User: The target is a bacterial DUF4440 domain-containing protein: MTPATIPQGFRDTNRIFEEEVVGKGDFAALARVYTNDATILPPGAGMITGLAPIQEFWKQAAVALGVKSLLLHSLSVEVLGDTAYEIGRAEIVTAGDPMNVKYVVVWKHDGASWKWHVDIWNAAS
The starting binder is a nanobody, numbered sequentially along its chain: QVQLVESGGGLVQAGGSLRLSCAASGSTISGASMGWYRQAPGKQRELVAAIVLKGMTRYADSVKGRFTLSRDNAKNTVYLQMNSLKPEDTAVYYCNVYRKEEYWGQGTQVTVSS

Backbone model:
Amino acid sequence: MTPATIPQGFRDTNRIFEEEVVGKGDFAALARVYTNDATILPPGAGMITGLAPIQEFWKQAAVALGVKSLLLHSLSVEVLGDTAYEIGRAEIVTAGDPMNVKYVVVWKHDGASWKWHVDIWNAAS
Amino acid sequence: QVQLVESGGGLVQAGGSLRLSCAASGSTISGASMGWYRQAPGKQRELVAAIVLKGMTRYADSVKGRFTLSRDNAKNTVYLQMNSLKPEDTAVYYCNVYRKEEYWGQGTQVTVSS
Repeated sequence: MTPATIPQGFRDTNRIFEEEVVGKGDFAALARVYTNDATILPPGAGMITGLAPIQEFWKQAAVALGVKSLLLHSLSVEVLGDTAYEIGRAEIVTAGDPMNVKYVVVWKHDGASWKWHVDIWNAAS
Repeated sequence: QVQLVESGGGLVQAGGSLRLSCAASGSTISGASMGWYRQAPGKQRELVAAIVLKGMTRYADSVKGRFTLSRDNAKNTVYLQMNSLKPEDTAVYYCNVYRKEEYWGQGTQVTVSS
């Protein structure tokens, strides 16, 4: 599968998550990744809405699972004005076995940047 | 401030079962993430099982289907039920709790004889 043309803002936002949030443990940087009213749908758990609860979720997950690094790979993107959806996968290095997940992210452009508005993921296999 | 006391380890034959307990004091665990790690001699500590917040759980591939993580908020305790134990499960098992800070127990020895 050949990746679709990816807006530059997607790469900028994904790098913040990979490098600042996960790589440096800077969970405040999630404000530049997610919209203020975003929703995440973690596997096996209830939906979480709002930036502050999402920041707490990722902080807790990083510690509890021993996350060391994470790489996002876009597989397809459909841009619809200031909204987009992305199908992708992620490779996650942890204190345990590596994790591979597949995801859908609904993006929104807020006038300044592209951010994650809805984020759902589960095990790749 | 938070103290963790593990119990339930011991010597068991292959195919047997053990239930590890980790009792927390000094703070409630109901809003915390928690898990179990293990370390065998000469190896690095590895994640065995974890619960993130309200129930996102993860198990190491080597223990899936055999181990079950659970918690009892009324007793402020997390459990690891270990079934179908194998000699390669032999390790010191550590309880881990994260609530504003990360806390570790002292460890409990599990030895599985063939």
How does it sit?

Expert: All structures and binding effects here are computed, not measured. The nanobody lies against a target helix, with its CDR2 residues V52, L53 and M56 gathered around target F57. Binder S33 hydrogen-bonds to target Q60, while Y98 and E102 in CDR3 rest on target V63. Binder R58 and D61 reach a target loop at D97.

User: What does E102Q do?

Expert: It is predicted to be beneficial and becomes the parent, the design that further edits build on. Both side chains touch target V63, so the contacts don't explain the gain. A neutral amide may suit that hydrophobic neighbor better than a charge.

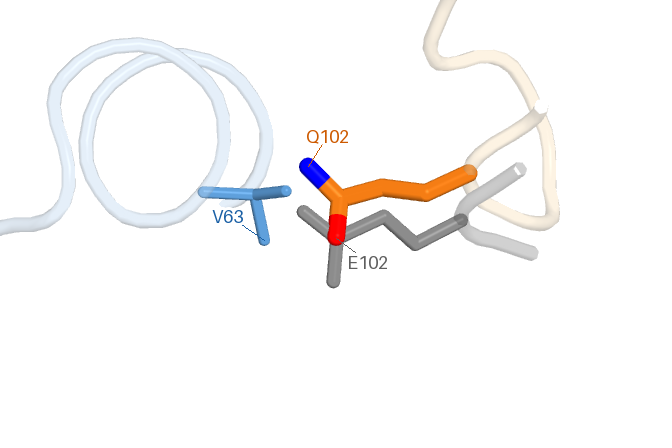
E102Q beside target V63, with the old side chain gray, the new one orange and the target blue. Each close-up shows one of several predicted models, with close polar atoms joined by dashes; the text follows the consensus of the predictions, so the two can differ.

User: And Y98T?

Expert: This variant is much less likely to bind, by the model. The tyrosine lies against target Q60 and V63, and with threonine no reliable pose emerges. The short, branched side chain probably cannot cover that surface.

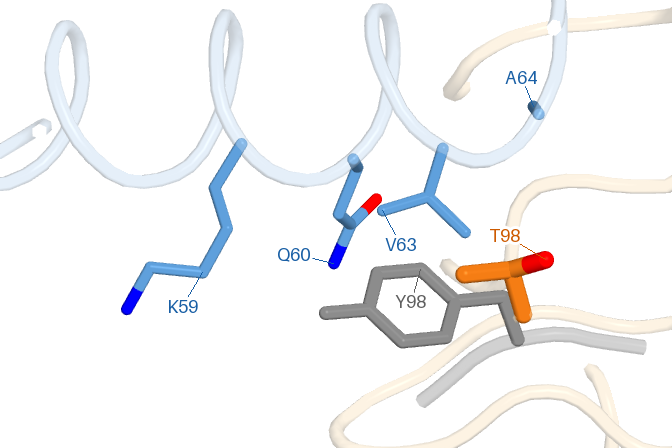
Y98T with target K59, Q60, V63 and A64.

User: What about S33N in CDR1?

Expert: It is computed to be strongly unfavorable. Serine hydrogen-bonds to target Q60, whereas the variant has no clear placement. Asparagine can also form hydrogen bonds, but may be too large here.

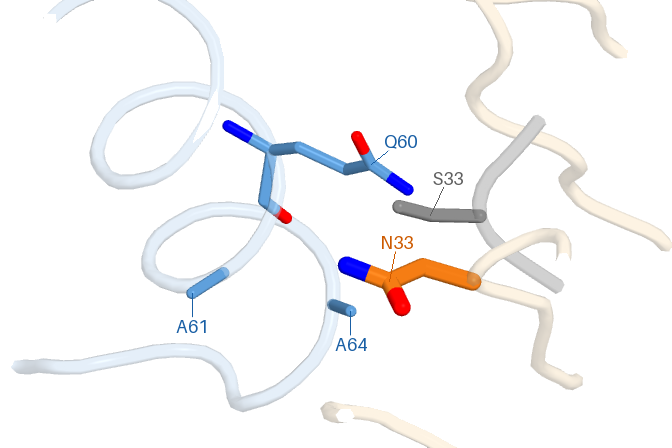
S33N with target Q60, A61 and A64.

User: How does Y98F fare?

Expert: It is predicted to be neutral, so the parent keeps tyrosine. Phenylalanine still meets target Q60 and V63 and also touches K59, suggesting that the hydroxyl is dispensable.

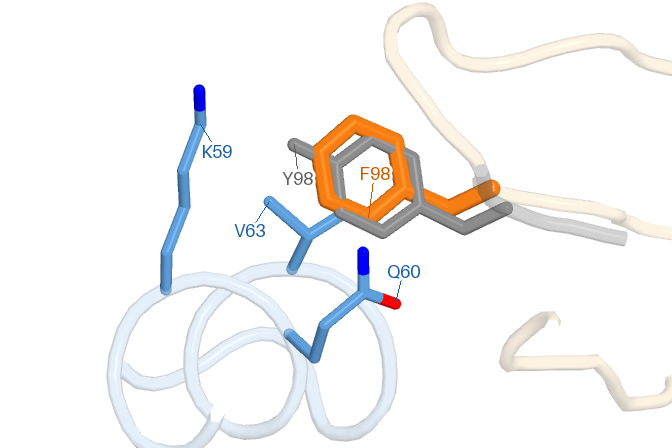
Y98F with target K59, Q60 and V63.

User: What about S33D+V52A+Y98R?

Expert: The combination is predicted to be highly deleterious, with no convincing complex. In the parent, all three positions contact target Q60, and binder V52 also meets target F57, A61 and L65. Shrinking the valine while adding two charges could disrupt this patch, but the effects can't be separated.

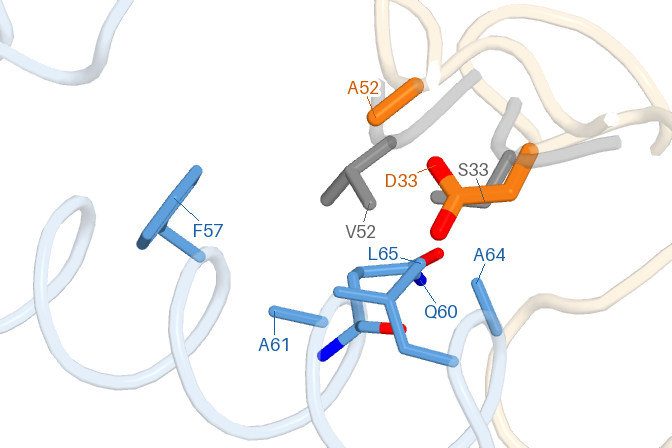
V52A and S33D laid onto the parent's pose, near target F57, Q60 and L65.

User: And S33N+R58E+Y98N?

Expert: By the model, binding is far less likely, and the pose is uncertain. Binder R58 hydrogen-bonds to the backbone of target D97 and P98, a donor role that glutamate cannot fill. Still, S33N fares badly alone and could account for the result.

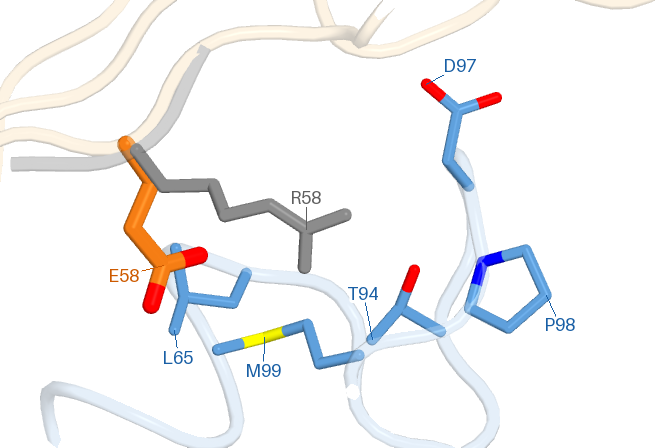
R58E laid onto the parent's pose, near target L65, D97, P98 and M99.

User: What does Y98N do alone?

Expert: It is computed to be very unfavorable. The ring that rests on target Q60 and V63 is gone, and the nanobody finds no settled position. A small polar amide is probably a poor substitute for a broad aromatic face.

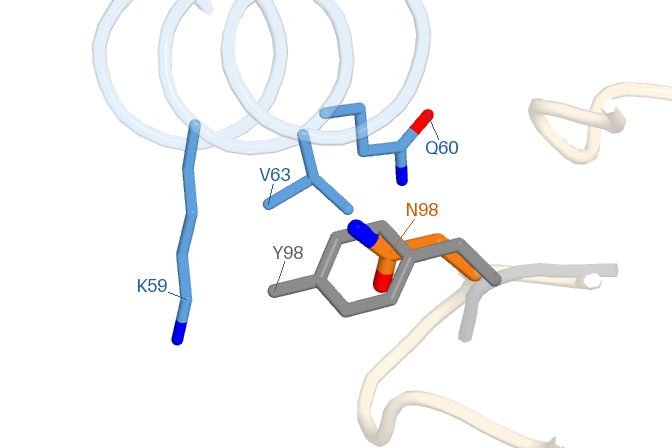
Y98N with target K59, Q60 and V63.

User: And Y98L?

Expert: Leucine is predicted to be strongly deleterious, leaving no dependable pose. Since phenylalanine is tolerated, the surface at target Q60 and V63 seems to need a flat ring as well as hydrophobicity.

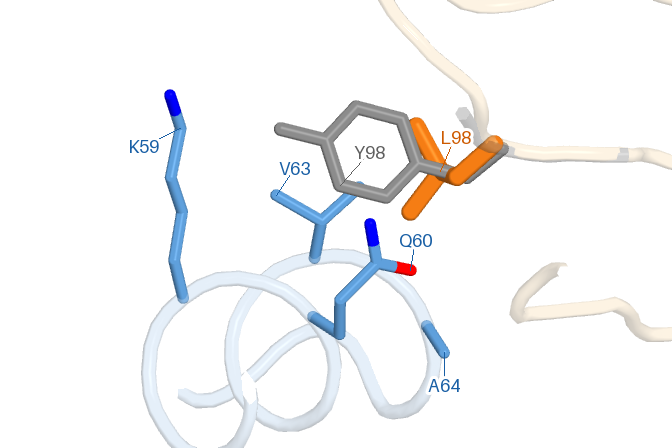
Y98L laid onto the parent's pose, near target K59, Q60, V63 and A64.

User: How about S33D+V52G+G55Y?

Expert: The model makes this variant much less likely to bind and cannot place it reliably. It replaces the serine bonded to target Q60, removes the valine against target F57 and L65, and adds a ring where glycine only grazes target G44 and A45. Lost packing is a plausible cause, though no edit is isolated.

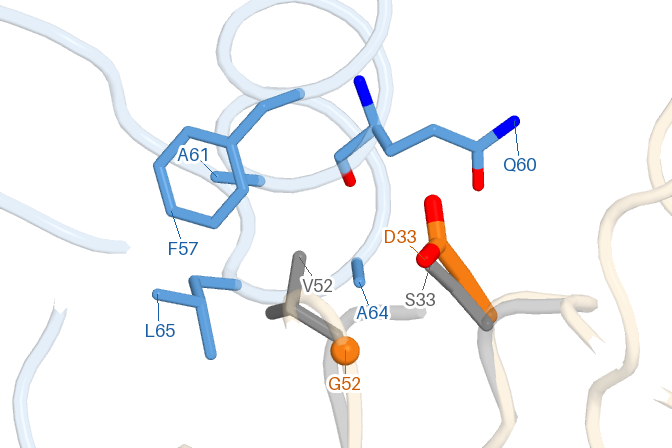
V52G and S33D laid onto the parent's pose, near target F57, Q60 and L65.

User: What does R99G do in CDR3?

Expert: It is computed to be highly unfavorable, with no clear binding mode. Binder R99 hydrogen-bonds to target Q60 through its backbone, which glycine also has, so that contact doesn't explain the loss. Glycine may make the loop too flexible.

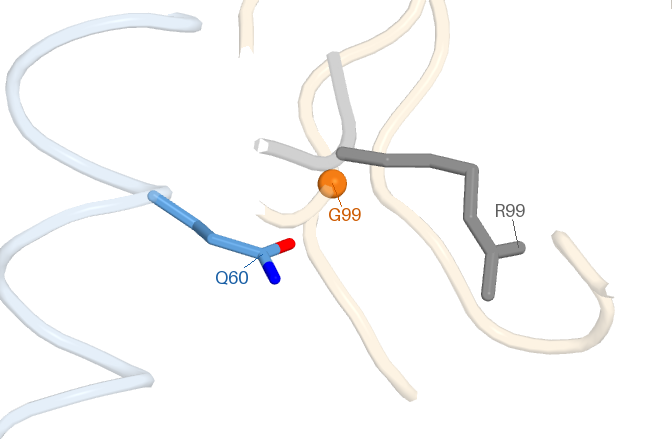
R99G with target Q60.

User: And Y98W?

Expert: Tryptophan is predicted to be severely deleterious. Tyrosine fits against target Q60 and V63, but the larger residue yields no trustworthy pose. Although aromatic, its double ring may be too bulky.

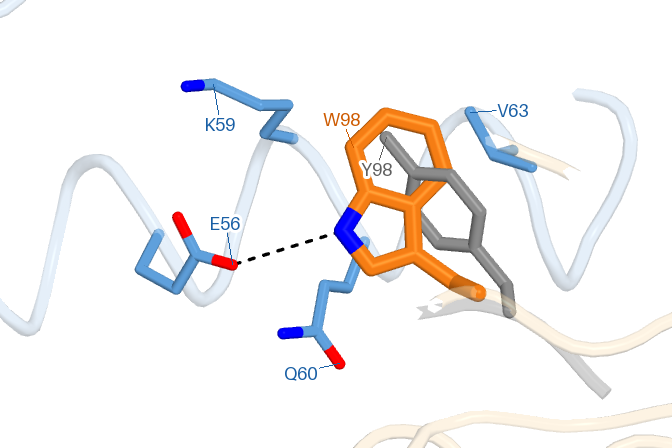
Y98W with target E56, K59, Q60 and V63.

User: What about R58Y in CDR2?

Expert: It is computed to be strongly favorable and becomes the parent. Tyrosine keeps the contacts with target L65 and M99 and the hydrogen bond to the D97 backbone, loses the bond to P98, and adds contact with G96. Binder framework residue L47 now touches target A95 and forms a backbone-to-backbone hydrogen bond with it. The rigid ring may let this target loop settle closer.

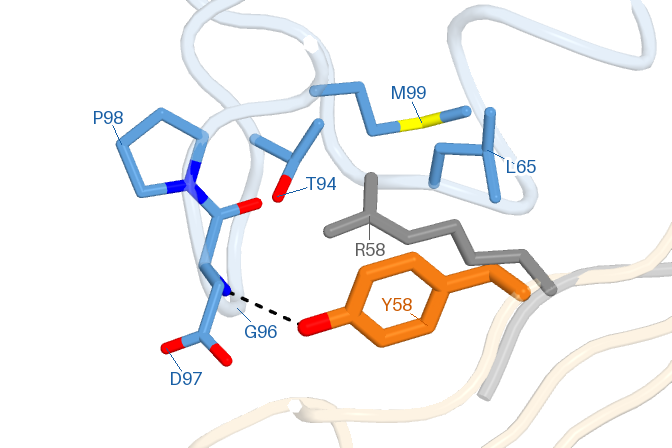
R58Y with target L65, G96, D97, P98 and M99.

User: How does V52L+L53H+Y98R fare?

Expert: It is far less likely to bind, by the model, and its placement is unresolved. Binder V52 and L53 both lie on target F57 and Q60, where extra bulk or polarity might fit poorly. Losing the ring at binder position 98 could also be enough.

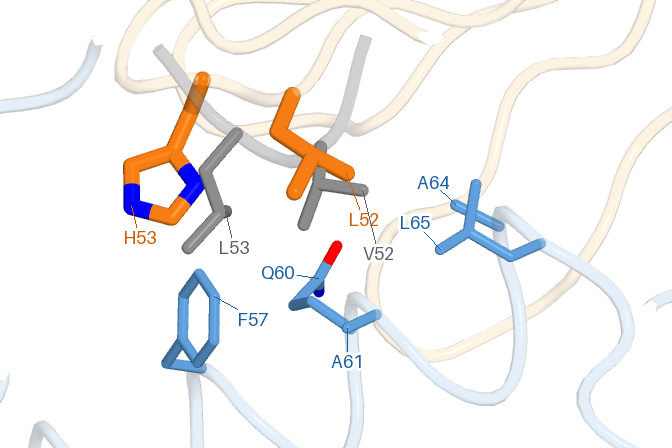
V52L and L53H laid onto the parent's pose, near target F57, Q60, A61 and L65.

User: And L53R+G55Y+M56F?

Expert: This set is predicted to be beneficial and becomes the parent. Binder R53 trades leucine's contact with target F57 for a salt bridge to target E56, still touching Q60. Binder Y55 lies against target I48, F57 and Q60, where glycine offered almost no contact. Binder F56 keeps target F57 but exchanges P43 and W121 for A61 and L65.

Meanwhile, binder V52 gives up target F57 and L65 and gains A64. The two rings appear to take over the hydrophobic patch, although no single edit can be credited. G55Y is evidently tolerated in this company, despite the earlier result with S33D+V52G.

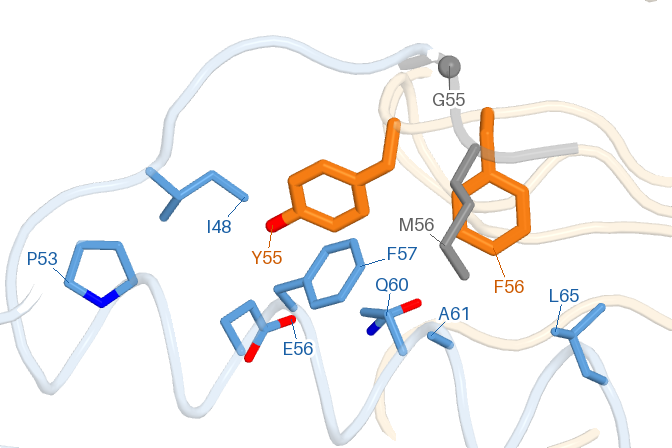
M56F and G55Y with target I48, F57, Q60, A61 and L65.

User: What about A50L+R99N+Q102N?

Expert: Together they are computed to be very unfavorable, and no credible pose remains. Binder A50 just brushes target A64, R99 bonds through its backbone to target Q60, and Q102 now hydrogen-bonds to the backbone of target V63. Leucine might crowd the interface, and the asparagines might reshape CDR3 or fall short of that last bond, but the causes are entangled.

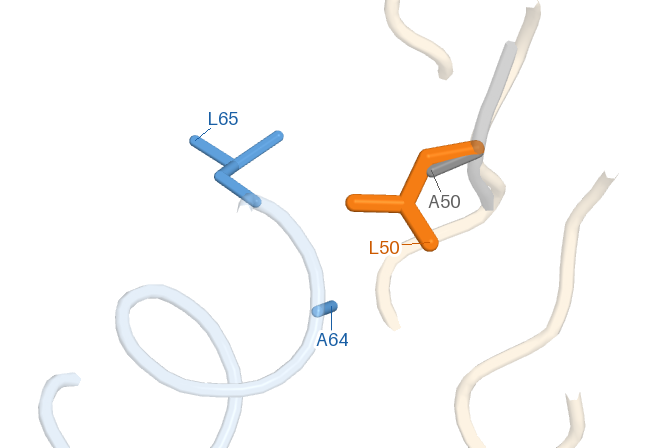
A50L laid onto the parent's pose, near target A64 and L65.

User: What does Y98F do on this parent?

Expert: It is again predicted to be neutral, and tyrosine stays. Phenylalanine preserves the contacts with target Q60 and V63 and adds K59, so the remodelled CDR2 doesn't seem to change what this position needs.

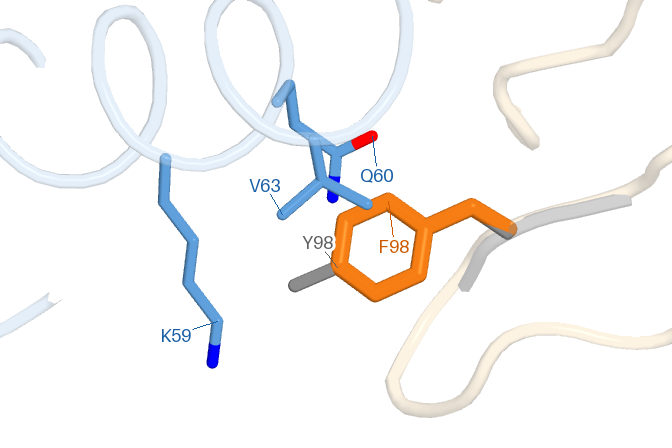
Y98F beside target K59, Q60 and V63.

User: Which design is best overall?

Expert: The nanobody carrying L53R+G55Y+M56F+R58Y+E102Q is much more likely to bind than the start, by the model, and its interface is predicted with confidence.
Its sequence is: QVQLVESGGGLVQAGGSLRLSCAASGSTISGASMGWYRQAPGKQRELVAAIVRKYFTYYADSVKGRFTLSRDNAKNTVYLQMNSLKPEDTAVYYCNVYRKEQYWGQGTQVTVSS

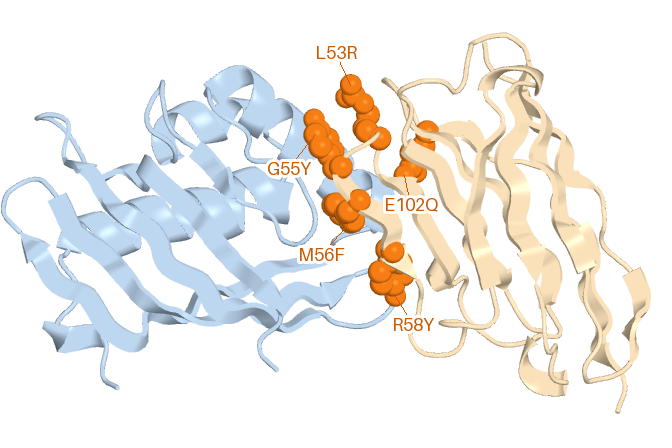
The whole final complex, with the target pale blue, the binder pale orange and side chains that differ from the start as orange spheres.

User: What does this target want from a binder?

Expert: The predictions favor aromatic cover of the helix and its neighboring loops. The clearest single gain is tyrosine at binder position 58, which spans target L65 and the D97 backbone. As a group, binder Y55, F56 and R53 are favored too, putting rings around target F57 and a positive charge beside target E56. Near target V63, the preference is for glutamine over glutamate at binder position 102, and for tyrosine or phenylalanine at 98.

The predictions also favor keeping binder S33 and R99, which both hydrogen-bond to target Q60. Binder V52 is probably worth keeping, though it changes only in combinations. They argue against asparagine at 33, glycine at 99, and small, aliphatic or oversized replacements for the ring at 98.